# Editing a minibinder against a DUF5615 domain-containing protein

The target was a DUF5615 domain-containing protein from an Omnitrophica bacterium.

Target sequence: MRFLIDECVLGKTVKLLRNSGFSVITIQELGKASATNGTVINIANKEKSVIITTDLDFGNLILYPLGSHPGIIVLRPRLDTPEAIDDVHRILLSLLKELKSSEIKESLIIVDRNKYRIKK

Starting binder: GLLEEFLEFEREVREAYARASSKLDFFQRVRAALTRAVLRFHAAGDEDLEDQFSDILFNVIKIHRRSKSKDESYDRIIELVRQKIAAARAQ

Predicted complex (target, then binder):
Amino acid sequence: MRFLIDECVLGKTVKLLRNSGFSVITIQELGKASATNGTVINIANKEKSVIITTDLDFGNLILYPLGSHPGIIVLRPRLDTPEAIDDVHRILLSLLKELKSSEIKESLIIVDRNKYRIKK
Amino acid sequence: GLLEEFLEFEREVREAYARASSKLDFFQRVRAALTRAVLRFHAAGDEDLEDQFSDILFNVIKIHRRSKSKDESYDRIIELVRQKIAAARAQ
């Protein structure tokens, strides 16, 4: 499974995913710094990559209907403290271990500090 | 409520801008204000305000990384906050 990392995501998250063996590319590495959310969606669809972001706008099902994107994971640590980030990382790794690719693809997943939720 | 808190935060951003000696100093002042707000709303059990201010925090982090100057950071952050204010007034 391939992930496209939105620019708002902290470097610790990218390092974690790569160290865990996941295929990860950042918006910055594609030379698309300052990309709009619409551009991020277009890149994700072209590259067939699940988006990881901290931007709540990606959780808007009216703007980004299910089935219109390869899948979106929204990380919600609430704060950028080490503790908050570590909590969200633990839940993220747990969901990637627990869910099949088919459960993540084209879905919206919200990752909080103590749980994750799948939207439809 | 939500409108009052966004108006207060707008004032804090303006004060942070006036006091800050650099782009980084401006960011750290705004980040500190947002951190205090998120913690306050969490303690009060106000999930909507906590979510709104957490969203602003991560957008401010993104703005700081993208912006080239203190002035550009300020302009983008103020625009974000004013959009939040306008949305709150429409409710």

All structures here were computed rather than measured, so every effect on binding is a prediction.

## 1. Mutant L39I, E50I, F58Y, R65M

Combining L39I, E50I, F58Y and R65M in the starting binder sharply decreased predicted affinity. Binder L39 had touched target L79, E50 had paired with target R78, F58 had rested against target P77, L79 and D80, and R65 had hydrogen-bonded to the backbone of target E7. The mutant could not be placed reliably, and no single edit could be blamed.

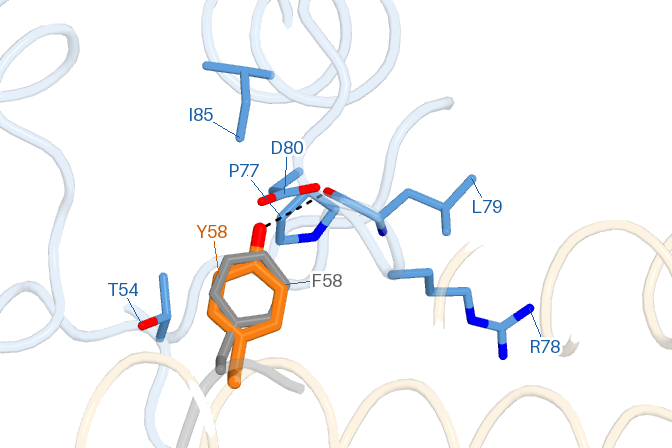
F58Y near target P77, L79 and D80, with the old side chain gray, the new one orange and target residues blue. The close-ups each come from a single predicted structure, whose polar contacts are dashed; some don't hold up in repeat predictions, and the text doesn't count them.

## 2. Mutant T35E

T35E, in helix 2, was predicted to be harmful. The threonine had only grazed target L79, whereas the glutamate lay against it. Setting a carboxylate beside a leucine probably cost more in lost hydration than the added contact repaid.

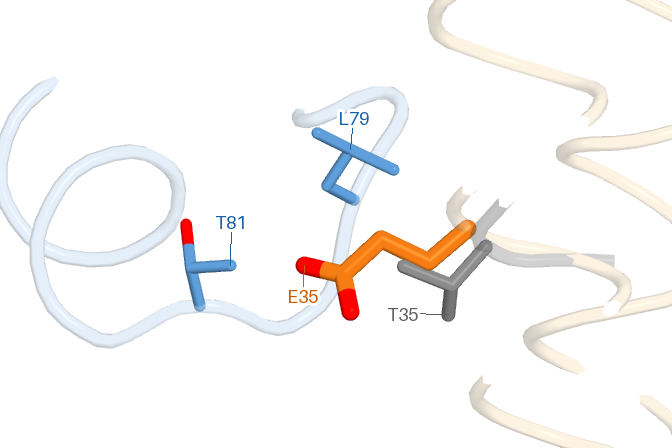
T35E beside target L79 and T81.

## 3. Mutant T35I, L57F, N59T

With T35I, L57F and N59T, predicted affinity fell steeply. Binder L57 had leaned on target L79, which T35 only brushed, and N59 had no regular partner. Larger side chains may have crowded the target leucine, but there was no trustworthy complex in which to check.

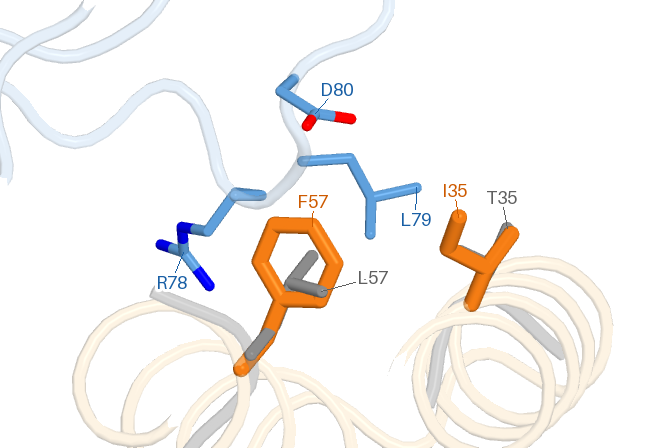
L57F and T35I around target R78, L79 and D80.

## 4. Mutant E50S, D55E, K62E, R66K

The helix 3 edits E50S, D55E, K62E and R66K were predicted to be very harmful. Binder E50 and R66 had formed salt bridges with target R78 and E7, respectively, while binder D55 lay near target D55 and K62 touched target C8. No convincing binding mode emerged. Reversing the charge at position 62 may have been costly so near the target's acidic residues.

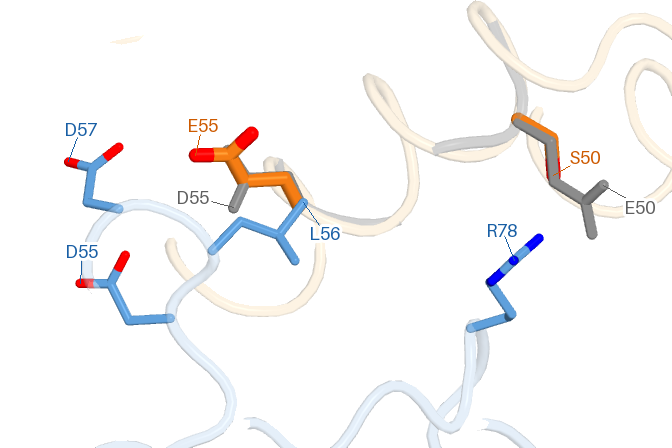
D55E and E50S near target D55, L56 and R78, with the mutant laid onto the earlier design's pose.

## 5. Mutant K62N

K62N increased predicted affinity, and this mutant replaced the starting binder as the working design. The lysine had contacted target C8, while the asparagine met both C8 and E7. A compact amide apparently fitted this spot better than a long, flexible lysine, even with an acidic neighbor.

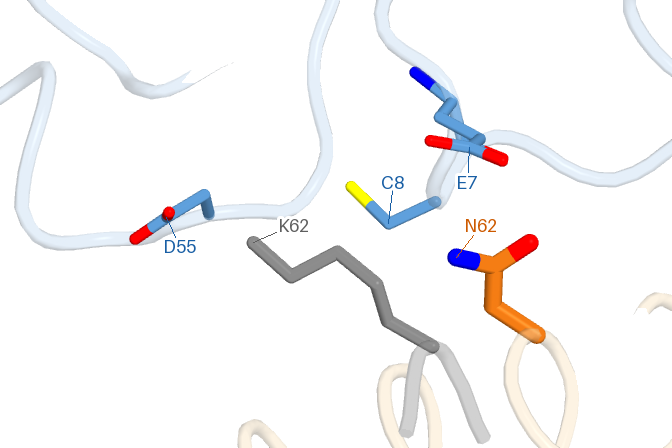
K62N beside target E7, C8 and D55.

## 6. Mutant L39F

Adding L39F to the working design was predicted to be harmful. Both leucine and phenylalanine reached from helix 2 to target L79, so the contacts did not explain the loss. The ring may simply have been too bulky.

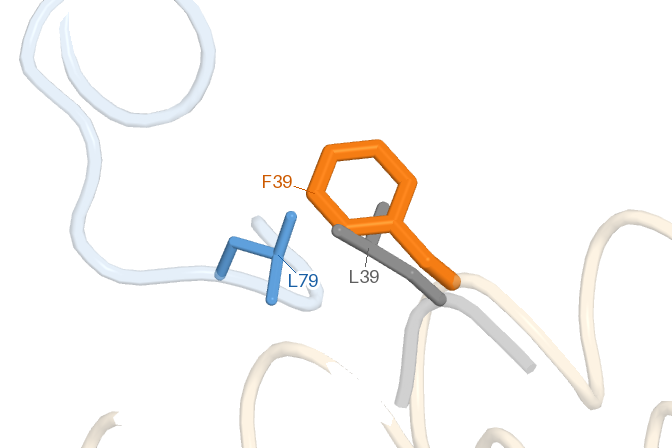
L39F next to target L79.

## 7. Mutant Q28L, L39I, Q52K, D55N

Together, Q28L, L39I, Q52K and D55N were predicted to be helpful, and all four entered the working design. D55N replaced a negative charge near target D55 with a neutral amide that settled against it. Q52K gave a previously unengaged position a salt bridge to target D57.

Binder position 28 still had no steady partner, I39 only skimmed target L79, and binder N62 and R66 lost packing against target C8 and E7, respectively. Better charge matching seemed the likeliest explanation, although no edit was isolated.

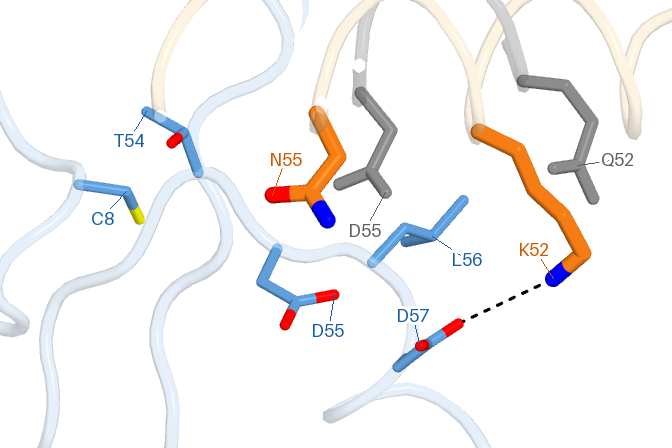
D55N and Q52K near target D55, L56 and D57.

## 8. Mutant F58N

F58N, in helix 3, brought a large decrease in predicted affinity. The phenylalanine had nestled among target L10, P77, L79, D80 and I85, a mostly nonpolar patch. With a small polar residue there, the binder found no dependable position, suggesting that the ring served as an anchor.

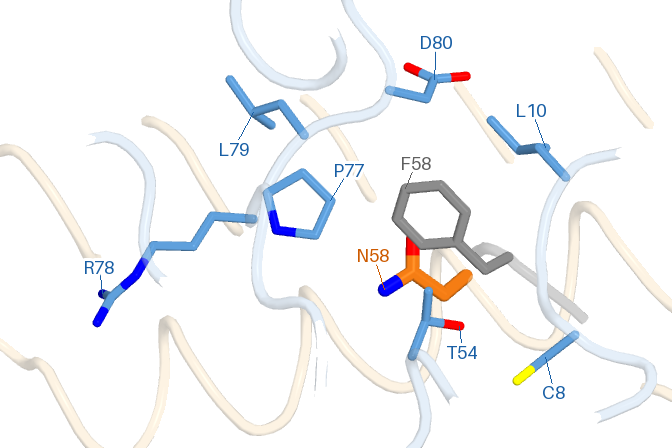
F58N among target L10, P77, L79 and D80.

## 9. Mutant V38I

V38I, in helix 2, was predicted to be harmless but offered no gain, so the working design stayed as it was. Isoleucine met target L79 just as valine had, and binder L57 picked up a contact with target D80. The site evidently had room for another methyl group.

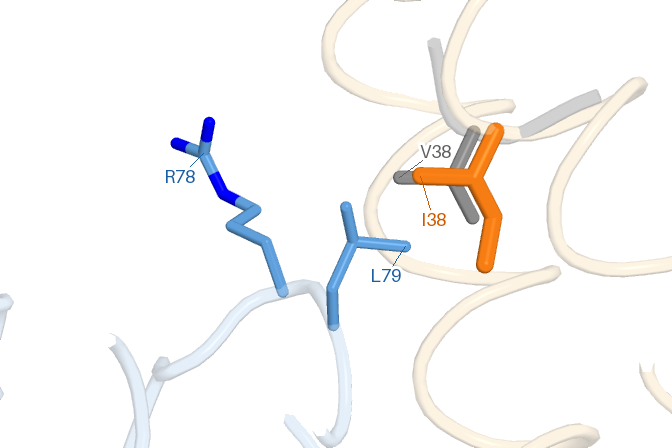
V38I beside target R78 and L79.

## 10. Mutant L24E

L24E left predicted affinity essentially unchanged and was not kept. Neither side chain at this helix 2 position engaged the target consistently, which probably explained why the new charge mattered so little.

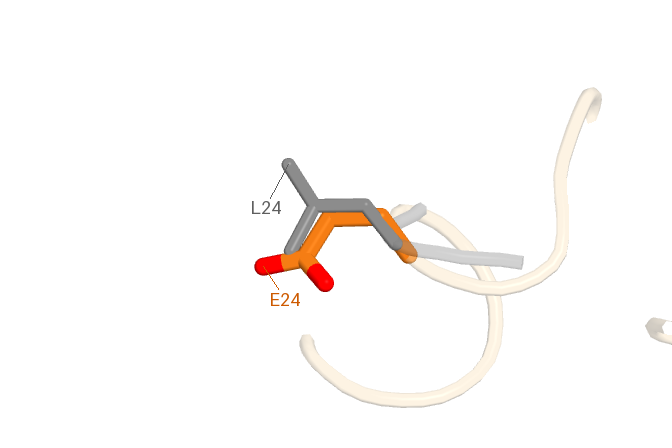
L24E, with no target residue close enough to be drawn.

## 11. Mutant E50A, K52I, N62R

The combination of E50A, K52I and N62R was predicted to be neutral and was not carried forward. Binder positions 50 and 52 gave up their salt bridges to target R78 and D57, though A50 still touched R78. Binder R62 lacked the hydrogen bond that N62 had by then made to target E7, but lay against E7 and C8.

Elsewhere, binder T35 and I39 closed on target L79, E47 gained a backbone hydrogen bond with target R78, and N55 slipped off target D55. The gains and losses may have canceled.

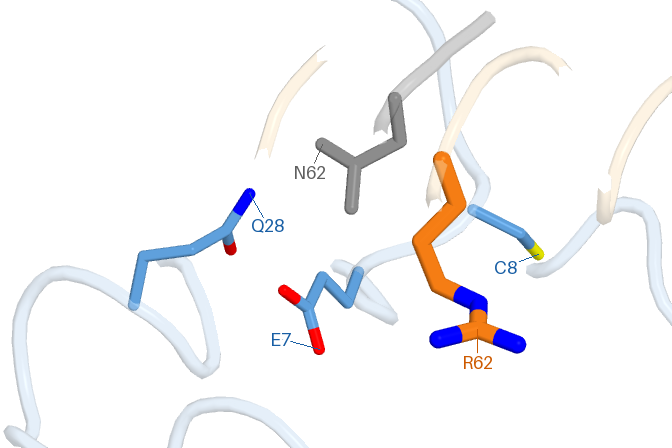
N62R near target E7, C8 and Q28.

## 12. Mutant V38I, E50A, Q83L

With V38I, E50A and Q83L, predicted affinity increased, and all three joined the working design. Binder I38 now reached target R78 as well as L79, while A50 stayed against R78 without the former salt bridge. Position 83, in helix 4, had no lasting target contact before or after. Binder K52 lost its bridge to target D57, and I61 its contact with target L10.

V38I alone had been neutral, so it needed company or contributed little. Perhaps the smaller alanine let target R78 settle against the isoleucine, but an indirect effect of Q83L remained possible.

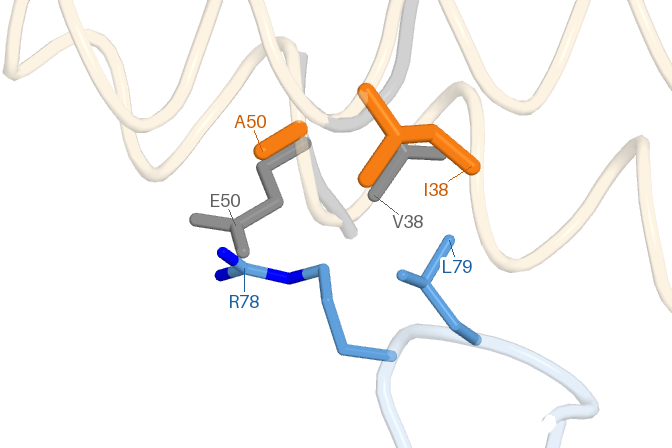
V38I and E50A beside target R78 and L79.

## 13. Mutant S54E, F58Q, N62R

Introducing S54E, F58Q and N62R was predicted to be severely harmful. Binder S54 had hydrogen-bonded to the backbone of target R78, N62 had bonded to target E7, and F58 had covered the nonpolar patch, now also reaching target T54. The mutant's placement was uncertain. Losing the ring was a plausible cause, given F58N, though the other edits could have contributed.

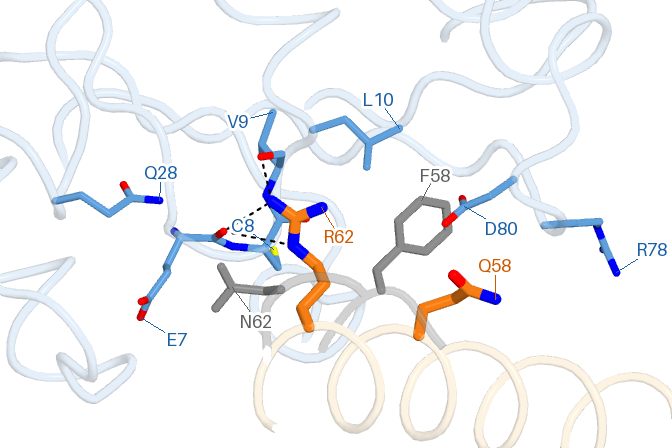
F58Q and N62R near target E7, C8, L10 and D80.

## 14. Mutant L57V, R65W, R66F

After L57V, R65W and R66F, predicted affinity dropped far below that of the working design. Binder L57 had supported target L79, R65 had bonded to the backbone of target E7, and R66 had made a salt bridge to E7 and a hydrogen bond to target S34. No reliable complex was obtained. Aromatic rings were presumably poor substitutes for these arginines, and valine may have been too short.

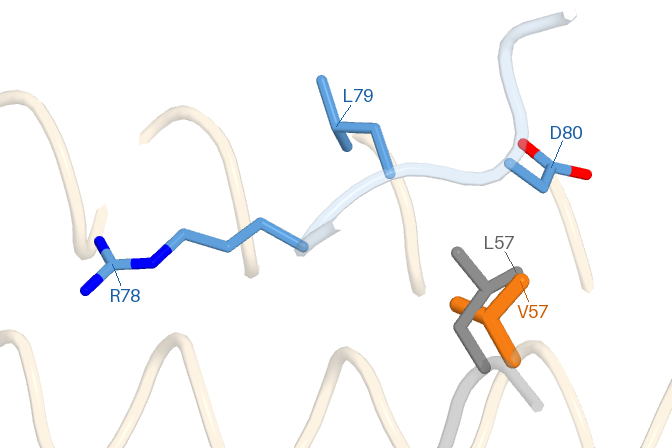
L57V near target R78, L79 and D80.

## 15. Mutant F58I

F58I was predicted to be highly harmful. The ring had spanned target L10, T54, P77, L79, D80 and I85, and the isoleucine mutant had no well-defined seat on the target. Hydrophobicity alone thus seemed insufficient, and the site probably needed phenylalanine's reach and flat face.

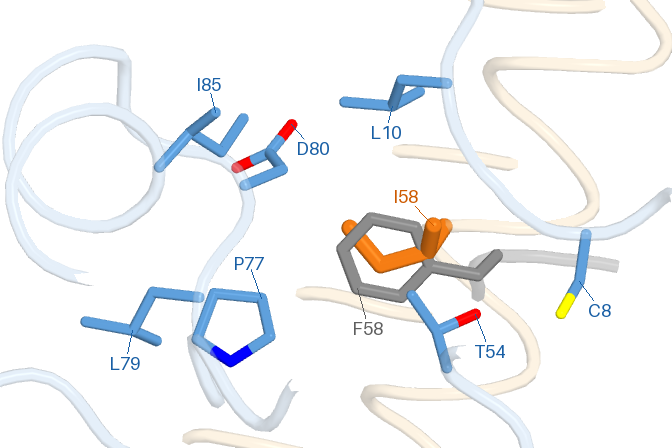
F58I among target L10, T54, P77, L79, D80 and I85.

## 16. Mutant A50S, R65K, R66K

A50S, R65K and R66K together greatly decreased predicted affinity. Binder S50 gained a hydrogen bond to target R78, but K65 let go of the backbone of target E7. Binder K66 kept the salt bridge to E7 while losing both the packing against it and the hydrogen bond to target S34, and binder N62 also lost packing against E7. Positive charge was preserved, so the likely deficit was arginine's broader hydrogen-bonding group, although the edits were not separated.

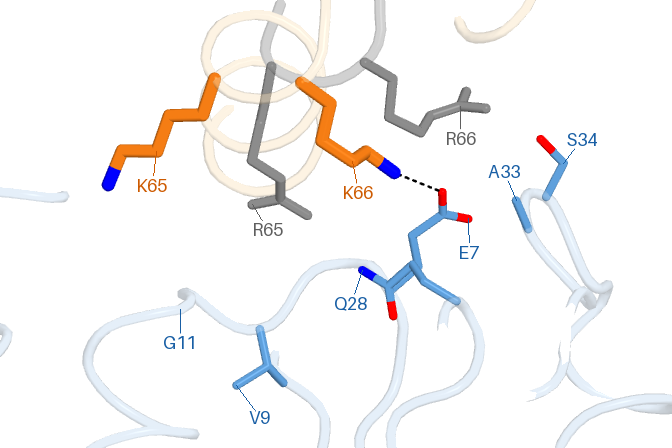
R66K and R65K near target E7, A33 and S34.

## The resulting design and what the target favored

Mutant 12 was the best design overall, with predicted affinity far above the start and a confidently modeled interface. It carried Q28L, V38I, L39I, E50A, Q52K, D55N, K62N and Q83L.

Final binder: GLLEEFLEFEREVREAYARASSKLDFFLRVRAALTRAIIRFHAAGDEDLADKFSNILFNVINIHRRSKSKDESYDRIIELVRLKIAAARAQ

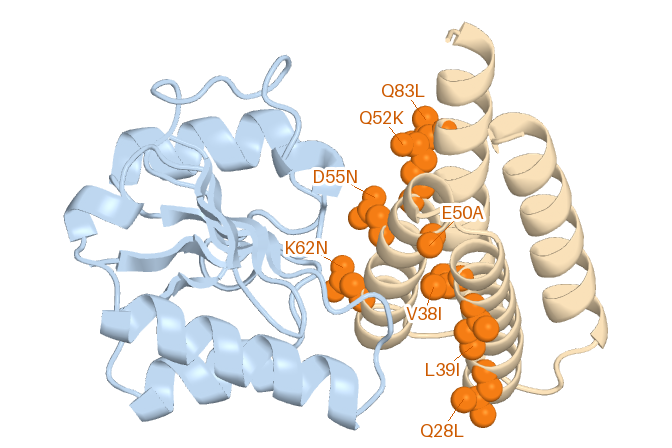
The whole final complex, with the target pale blue, the binder pale orange and side chains that differ from the start as orange spheres.

The predictions most clearly favored phenylalanine at binder position 58, against the target patch around L10, P77, L79 and I85. Nearby, they favored aliphatic side chains at binder positions 38, 39 and 57, around target L79. Polar contacts framed this core: binder R31 paired with target D80, D51 with target R76 and R78, and E47 with R78, while binder S54 held that arginine's backbone. With those partners present, alanine sufficed at position 50.

Around target E7, the predictions favored asparagine over lysine at binder position 62, along with arginines at 65 and 66. Facing target D55 and D57, they appeared to prefer a less acidic binder surface, though that evidence came from combined edits. They argued against glutamate at position 35, phenylalanine at 39, exchanging the arginine pair even for lysines and, above all, giving up the ring at 58.